Researcher: The target is a glycosyl transferase family protein from Bacteroidaceae. Its site is a largely helical stretch near the C-terminus, with hydrophobic side chains flanked by lysines and arginines.

The target sequence is MMEDKPLVSIIVNCYNGEKYLRETIDSILNQTYHNYEVIFWDNQSTDSTASIIKSYKNERFNFYYAPKHTTLGEARNLALDKIKGQFLTFLDSDDVWERDFLERAVGVLSIYKNKFSFYYSNYYSWIDGEELVEYNTEKNSGNRTFKDLLSKYMVGMSAAVINVNSMKIDDIKFDFKYQLVEDYDFFLRLIYKNDAYYDARPLMKYRMHSDSLTVTQKAGWGKEFMCLYTDLIYNLLSVDEIQQYSEELKWLKVRSVNADVEYLILHGKKLAVLRMIIQNLRLSFKLLIHFAYVVLPFSLYRRFIYIFRKKRYHY

The starting minibinder, our first parent, is SEYRRELERLFRESLRYARRNHRRSLRRIRRNGEGDAAIRAANLIYPLQLLAAFAAFFFGVLDDDDD

This is the structural model for those sequences.
């Protein structure tokens, strides 16, 4: 049976994006796959964002100005009401696609019809004037499962293409109580009882700038990982699945505690760090790594953590 | 492996740091005429620094061997 060229809906959520938006839009226009629409959702920008978008005068561009400013998760959900495509993707207003991103994603999702709820590629971490660095060092493309994403989450919002039918069957939307892990929650629910396809080729450039760094340093990471753990246990997984994924769920709790510890380290709270280690040793003895922060120079502690993070490329 | 070599190098550096720090602390205490409480604190800090270096090394080795 010959397949039609499926429509891709591209959502670009914008808020004061004038600095990089032209590069982002140009990367859409440079795609080798052409059957797409673009939904620009402007979350109450006060800069040239709207005029930049309108200057392209492109019939595939659909511009919406939000009636009020919202969180990013809420803005994404509101933009979802406007899509018409069989496939959906998000492109942040400061990120850039490689020329063949859509073609590869559509090719994979079309060949394996309904096997994958989404496709995601590797991507570059990008700082202007510096060499591009691949975010994920995994070289093997292929099938990924719920267990895989629960263990190691490497999905970039701007590097994922979603099968809309899979999203609609379970009415999956962004949960706006999350400000930091809203994407992790979303993709875990999307892959649940489904599979995803990982493409090891880096097909998107994730722009790193001061705003990106401040997000990674926010206070709420530990709380949101714990909230996600609770949601999985009580609202998604069966009793048998909780047992099946017990190690991955334990690791999620460890990540929650570890995020709280890292925040305390960022703020120089040595006594609080020691207390967190002691209170949570039964959960994981790996928390003893942070004892080095308490009693050794920060320079040595930082080098241990760098070596560990270099070995591991997880959240 | 490169990871293991870097981890071992950092572990040895941490042990050297802890030893040097302890010796410097004891010399300062003697020079300044500080009392027994300062000696006890220095003698408590040293093994804690050794323990921290060992813990970081041990869990670094476990990560390498988790294959």
């Amino acid at each position: 049976m010959m397949e039609d060229k499926p429509l891709v809906s591209i959502i670009v959520n914008c808020y004061n994006g004038e600095k990089y938006l032209r590069e982002t839009i140009d990367s859409i226009l440079n795609q080798t796959y052409h059957n797409y629409e673009v939904i620009f959702w402007d979350n109450q920008s006060t800069d040239s964002t709207a005029s930049i978008i309108k200057s392209y005068k492109n019939e595939r561009f659909n511009f919406y100005y939000a009636p009020k400013h919202t969180t990013l998760g809420e803005a994404r959900n509101l933009a979802l009401d406007k899509i018409k495509g069989q496939f959906l993707t998000f492109l942040d207003s400061d990120d850039v696609w490689e020329r063949d991103f859509l073609e590869r994603a559509v090719g994979v999702l079309s060949i394996y019809k309904n096997k994958f709820s989404f496709y995601y590629s590797n991507y570059y971490s990008w700082i202007d004037g510096e060499e591009l660095v691949e975010y994920n060092t995994e070289k093997n493309s292929g099938n990924r499962t719920f267990k895989d994403l629960l263990s190691k989450y490497m999905v970039g919002m701007s590097a994922a293409v979603i099968n809309v039918n899979s999203m609609k069957i379970d009415d999956i939307k962004f949960d706006f109580k999350y400000q930091l892990v809203e994407d992790y929650d979303f993709f875990l629910r999307l892959i649940y009882k489904n599979d995803a396809y990982y493409d090891a080729r880096p097909l998107m450039k994730y722009r790193m700038h001061s705003d990106s760094l401040t997000v990674t340093q926010k206070a709420g990471w530990g709380k949101e990982f714990m909230c996600l753990y609770t949601d999985l246990i009580y609202n998604l997984l069966s009793v048998d699945e909780i047992q099946q994924y017990s190690e991955e769920l334990k690791w999620l709790k460890v990540r929650s505690v570890n995020a709280d510890v890292e925040y305390l380290i960022l703020h120089g709270k040595k006594l609080a760090v020691l207390r967190m280690i002691i209170q949570n040793l039964r959960l994981s003895f790996k928390l003893l790594i942070h004892f080095a922060y308490v009693v050794l120079p920060f320079s040595l502690y930082r080098r241990f953590i760098y070596i560990f993070r270099k070995k591991r490329y997880h959240y | 492996s490169e990871y293991r070599r870097e981890l071992e190098r950092l572990f040895r550096e941490s042990l050297r740091y802890a030893r040097r720090n302890h010796r410097r602390s004891l010399r300062r205490i003697r020079r300044n005429g500080e009392g027994d409480a300062a000696i006890r604190a220095a003698n408590l800090i040293y093994p804690l620094q050794l323990l921290a270096a060992f813990a970081a090394f041990f869990f670094g080795v476990l990560d390498d061997d988790d294959d």

Modeller: Binder residues run from 1 to 67, while the target's site spans 285 to 313. Every structure and binding change here is a computational prediction, not an observation.

Researcher: In binder helix 1, Glu13 forms a salt bridge with target Arg303. In helix 2, Gln49 hydrogen-bonds to the Val295 backbone and touches Leu296. Would you expect Glu13Lys with Gln49Ile to improve, impair or maintain binding?

Modeller: It likely impairs it severely, and no reliable pose emerges. Lysine would put like charges together and isoleucine's side chain cannot hydrogen-bond, so either could be responsible.

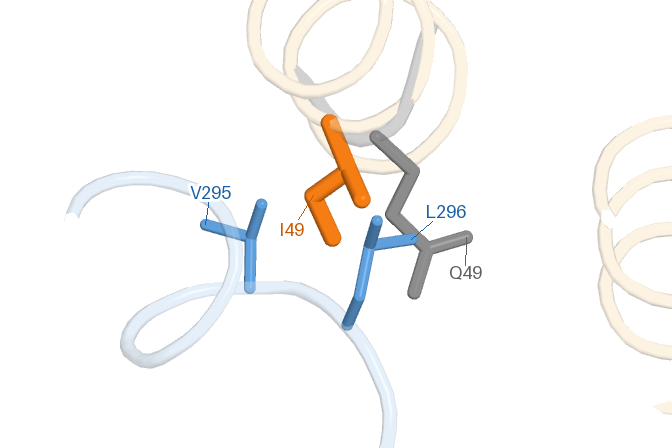
Gln49Ile overlaid on the parent's pose near Val295 and Leu296, with the old side chain gray, the new one orange and target residues blue. These views use one predicted model apiece and draw its polar contacts as dashes; the text goes by what most predictions agree on, which may be fewer bonds.

Researcher: Leu48 touches Phe291, Ala52 sits against Phe291, Ala292 and Leu296, and Asp64 pairs with Lys311. Is complex formation favoured or disfavoured by Leu48Val, Ala52Glu and Asp64Glu?

Modeller: Strongly disfavoured in the prediction, with no convincing placement. Burying glutamate among hydrophobic residues is a plausible cause, though it isn't isolated.

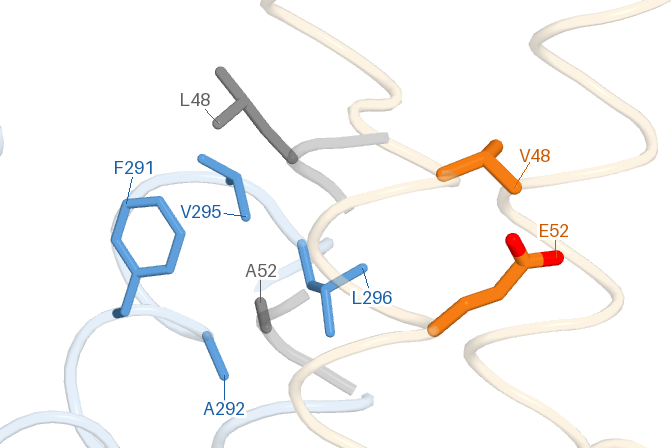
Ala52Glu and Leu48Val overlaid on the parent's pose near Phe291, Ala292, Val295 and Leu296.

Researcher: In helix 1, Leu10 contacts Arg303, Phe304 and Ile307, while Tyr17 covers Pro297 and Leu300. Do Leu10Ile and Tyr17Ala favour binding or disfavour it?

Modeller: They are predicted to disfavour it heavily, leaving the pose uncertain. Alanine removes the ring, and isoleucine's branching may fit the helix less well.

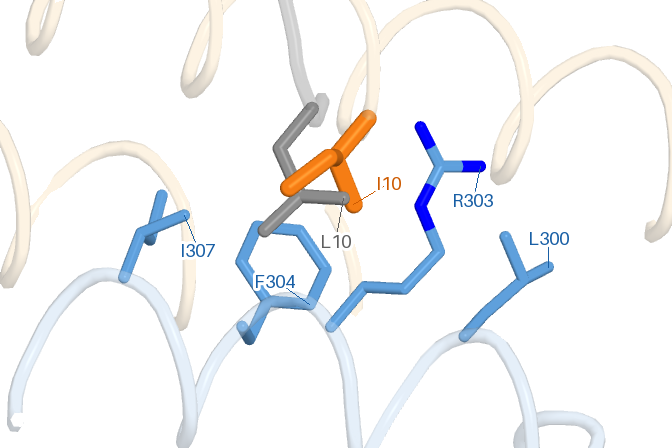
Leu10Ile beside Leu300, Arg303, Phe304 and Ile307.

Researcher: Tyr3, in helix 1, rests on Ile307 and Lys311. Estimate the effect of Tyr3Phe, Tyr17Phe and Leu48Glu, which also alter the Pro297 and Phe291 contacts.

Modeller: Binding is likely much impaired, with no dependable complex. The tyrosines lose only hydroxyls, so I suspect the charge placed against Phe291.

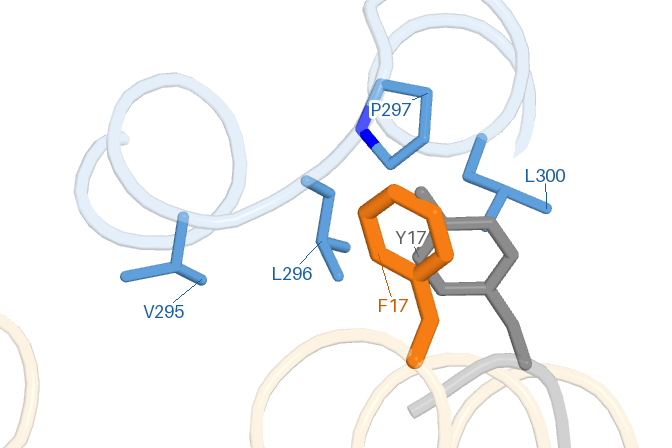
Tyr17Phe beside Val295, Leu296, Pro297 and Leu300.

Researcher: Along helix 2, Ala56 touches Phe304, and Asp63 makes salt bridges with Lys286 and Arg312. Is the complex favoured by Ala56Glu and Asp63Tyr?

Modeller: It is predicted to be disfavoured. Glu56 meets Ala292 and Phe304, while Tyr63 trades the salt bridges for packing on Phe308 and Arg312. Leu51 and Ala52 both leave Phe291, perhaps because a charge in hydrophobic surroundings shifts the helix.

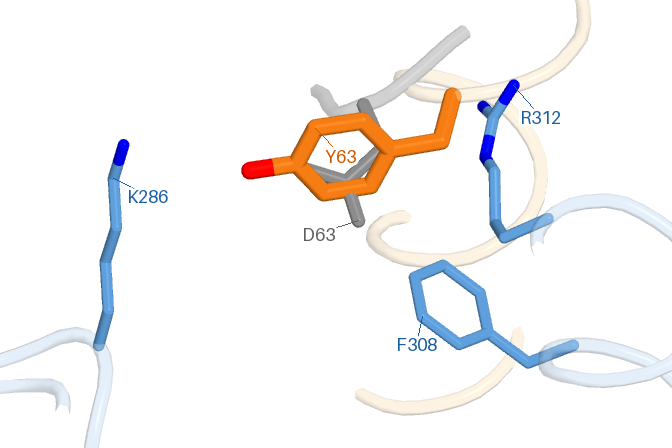
Asp63Tyr beside Lys286, Phe308 and Arg312.

Researcher: Phe59, in helix 2, contacts Phe285, Lys286, Leu288 and Ile289. Does Phe59His favour binding when combined with Leu10Ala and Tyr17Trp, at the Phe304 and Pro297 contacts?

Modeller: Predicted binding seems about unchanged, so the parent stays. Ala10 loses Ile307, Trp17 adds Leu296, and His59 touches Lys286, Ile289 and Phe308. The larger ring at 17 may offset losses elsewhere.

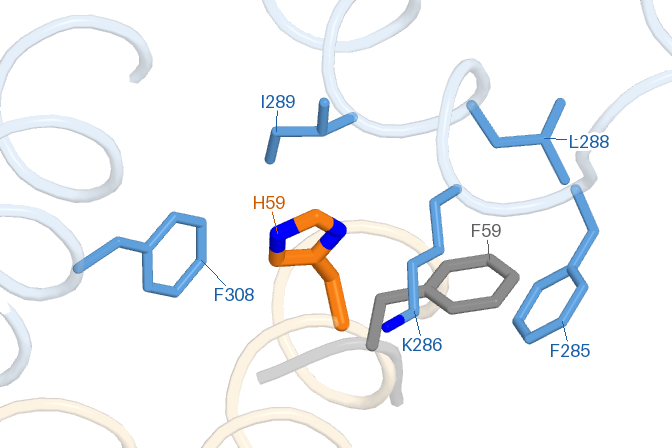
Phe59His beside Phe285, Lys286, Leu288, Ile289 and Phe308.

Researcher: Would Tyr17Glu and Leu48Arg, replacing the contacts with Pro297, Leu300 and Phe291, improve, impair or maintain binding?

Modeller: They likely impair it greatly, and the binder finds no clear position. Both put charges on nonpolar surface, which probably cannot repay the cost of shedding their water.

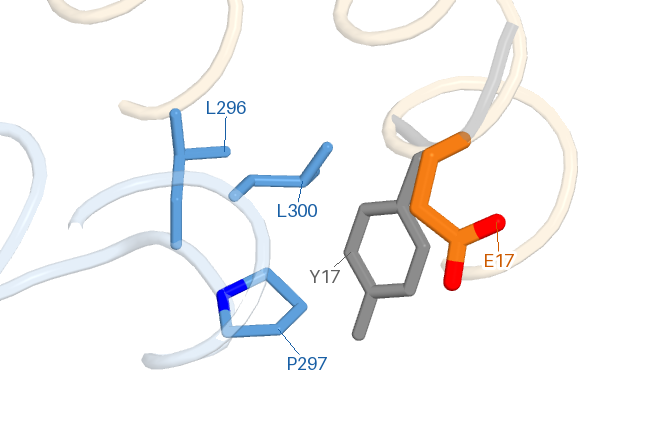
Tyr17Glu overlaid on the parent's pose near Leu296, Pro297 and Leu300.

Researcher: Is complex formation favoured by Leu10Phe, where leucine lies against Phe304, together with Ala52Ile, where alanine faces Phe291 and Ala292?

Modeller: Sharply disfavoured, as modelled, with no trustworthy pose. Both remain hydrophobic but grow, which suggests crowding at one or both positions.

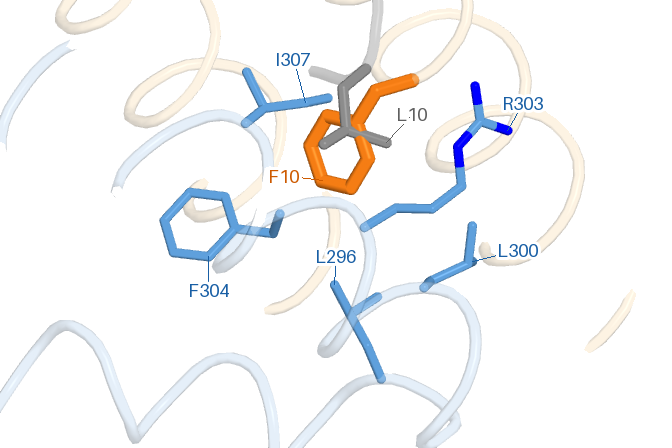
Leu10Phe beside Leu296, Leu300, Arg303, Phe304 and Ile307.

Researcher: Do Ala52Glu and Ala56Tyr favour binding? Those alanines face Ala292 and Phe304, respectively.

Modeller: They are expected to disfavour it strongly, again without a settled pose. Two large side chains on successive turns may hold helix 2 off the target.

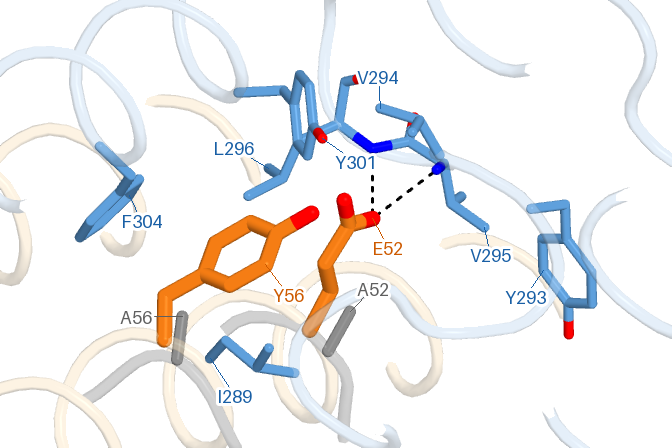
Ala52Glu and Ala56Tyr with target residues including Ile289, Leu296, Tyr301 and Phe304.

Researcher: Estimate the effect of Ala56Tyr, Phe57Arg and Phe59Gln. Ala56 touches Phe304, Phe57 only grazes it, and Phe59 covers the patch around Ile289.

Modeller: They likely impair binding. Tyr56 hydrogen-bonds to the Ile289 backbone and reaches Ala292, Tyr301, Phe304 and Phe308. However, Arg57 makes no lasting contact, Gln59 keeps only Ile289, and Leu51 and Ala52 lose Phe291. Those losses may outweigh the gain.

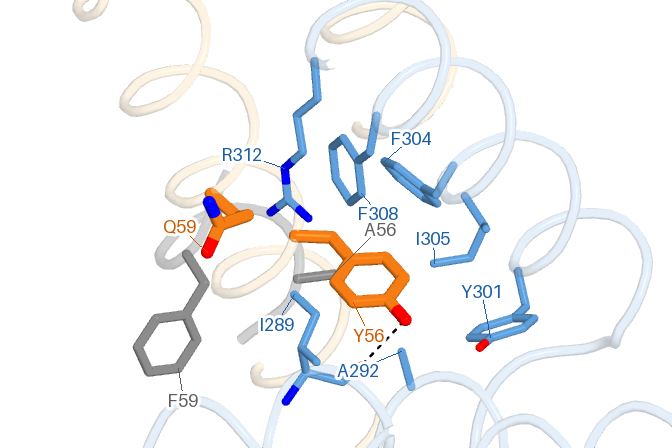
Ala56Tyr and Phe59Gln with target residues including Ile289, Ala292, Tyr301, Phe304 and Phe308.

Researcher: Tyr17 lies over Pro297 and Leu300. In helix 2, Leu51 touches Phe291 and Asp66 has no stable partner. Is the complex favoured by Tyr17Val, Leu51Phe and Asp66Arg?

Modeller: The prediction is that it's greatly disfavoured, with no credible arrangement. Valine may be too short to replace the ring, and arginine adds positive charge near a basic site.

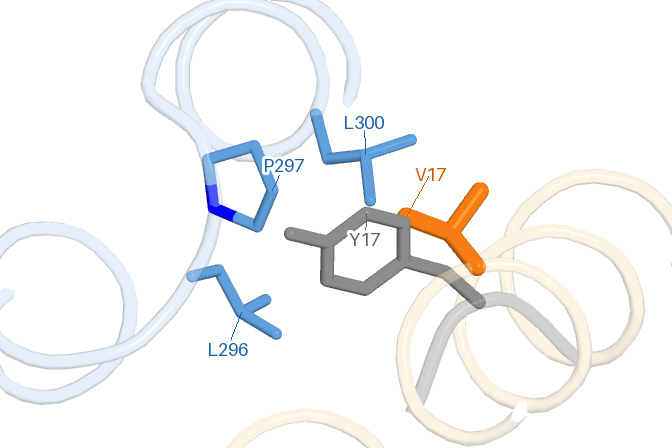
Tyr17Val beside Leu296, Pro297 and Leu300.

Researcher: Do Leu51Phe, Ala56Leu and Asp67Asn favour binding? Leu51 touches Phe291, Ala56 touches Phe304, and Asp67, in the terminal loop, has no steady contact.

Modeller: They are predicted to favour it, and this mutant becomes the parent. Phe51 adds Leu288, Leu56 spans Ile289, Ala292, Phe304 and Phe308, and Asn67 brushes Lys311. Leucine plausibly fills hydrophobic space without glutamate's charge or tyrosine's bulk, though the credit can't be divided. Leu51Phe alone now seems an unlikely cause of the previous loss.

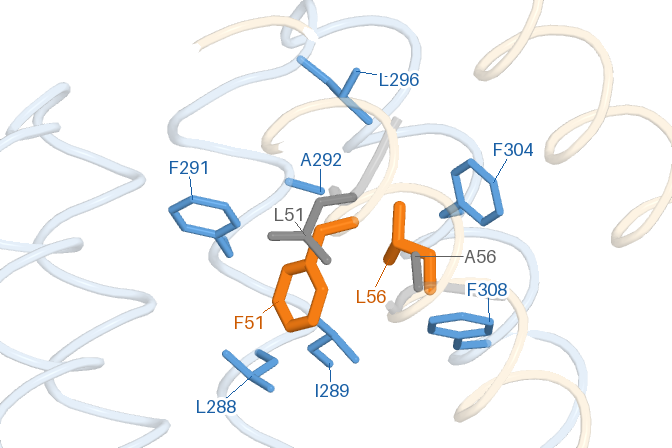
Ala56Leu and Leu51Phe with target residues including Leu288, Ile289, Phe291, Ala292, Phe304 and Phe308.

Researcher: In this parent, Glu13 pairs with Arg303 and touches Leu300, while Leu48 and Ala52 contact Phe291. Would Glu13Leu, Leu48Ile and Ala52Val improve, impair or maintain binding?

Modeller: They likely impair it badly. Leu13 keeps Leu300 but loses the salt bridge, Ile48 merely skims Val295, and Val52 swaps Leu296 for Val295. Tyr17, Gln49 and Phe51 lose packing too, suggesting that even valine may crowd position 52.

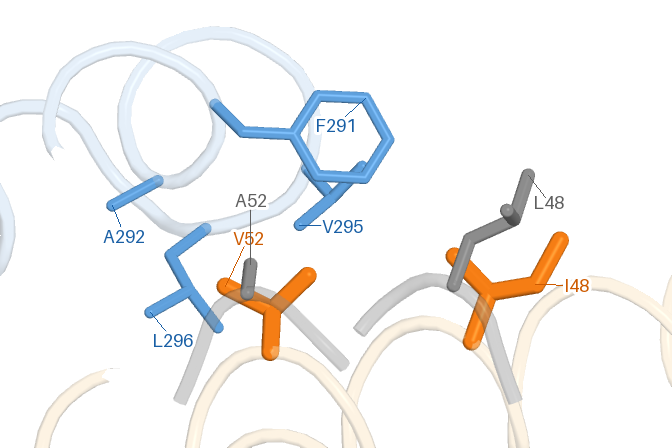
Ala52Val and Leu48Ile beside Phe291, Ala292, Val295 and Leu296.

Researcher: In helix 2 of the same parent, Ala55 touches Leu288 and Asp63 pairs with Lys286. Is complex formation favoured or disfavoured by Ala55Thr and Asp63Ala?

Modeller: Favoured in the prediction, so both are kept. Thr55 stays against Leu288, and Ala63 gives up the salt bridge to touch Tyr313. That bridge seems dispensable, but the contacts don't clearly explain the gain.

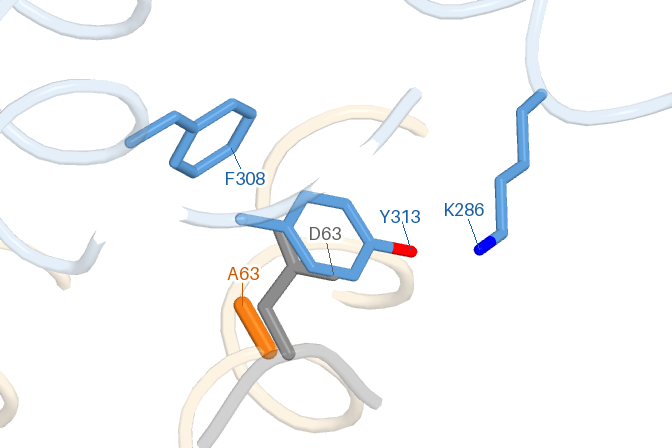
Asp63Ala beside Lys286, Phe308 and Tyr313.

Researcher: Which design is best overall?

Modeller: That one, carrying Leu51Phe, Ala55Thr, Ala56Leu, Asp63Ala and Asp67Asn. It is predicted to bind far better than the start, with a confidently modelled interface.

Its sequence is SEYRRELERLFRESLRYARRNHRRSLRRIRRNGEGDAAIRAANLIYPLQLFAAFTLFFFGVLADDDN

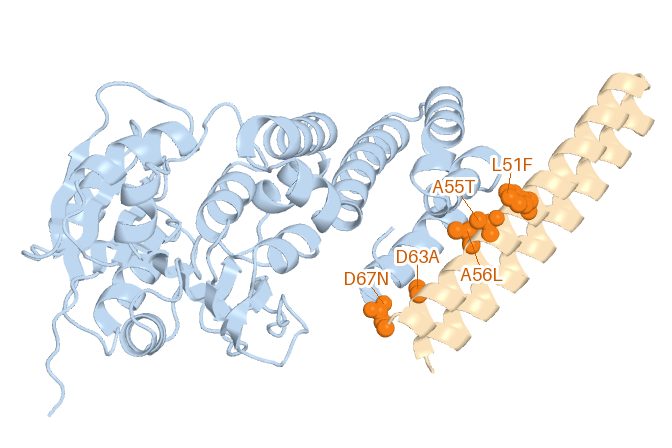
The final complex, with the target pale blue, the binder pale orange and the changed side chains as orange spheres.

Researcher: What does this target want from a binder?

Modeller: The predictions favour a hydrophobic face on two helices, though every mutant combined changes, so individual preferences are inferences. On helix 1, Tyr3, Leu7 and Leu10 cover the target's Phe304 and Ile307, and a large aromatic at 17 covers Pro297 and Leu300. On helix 2, Leu48 and Phe51 meet Phe291, Ala52 stays small, Leu56 fills the space between Ile289 and Phe304, and Phe59 covers Phe285. Small residues suit 55 and 63.

The best design also keeps Glu13 against Arg303, Asp64 against Lys311, and Gln49 bonded to the Val295 backbone. The predictions argue against charges at 17, 48, 52 or 56, shrinking the ring at 17, and anything larger than alanine at 52.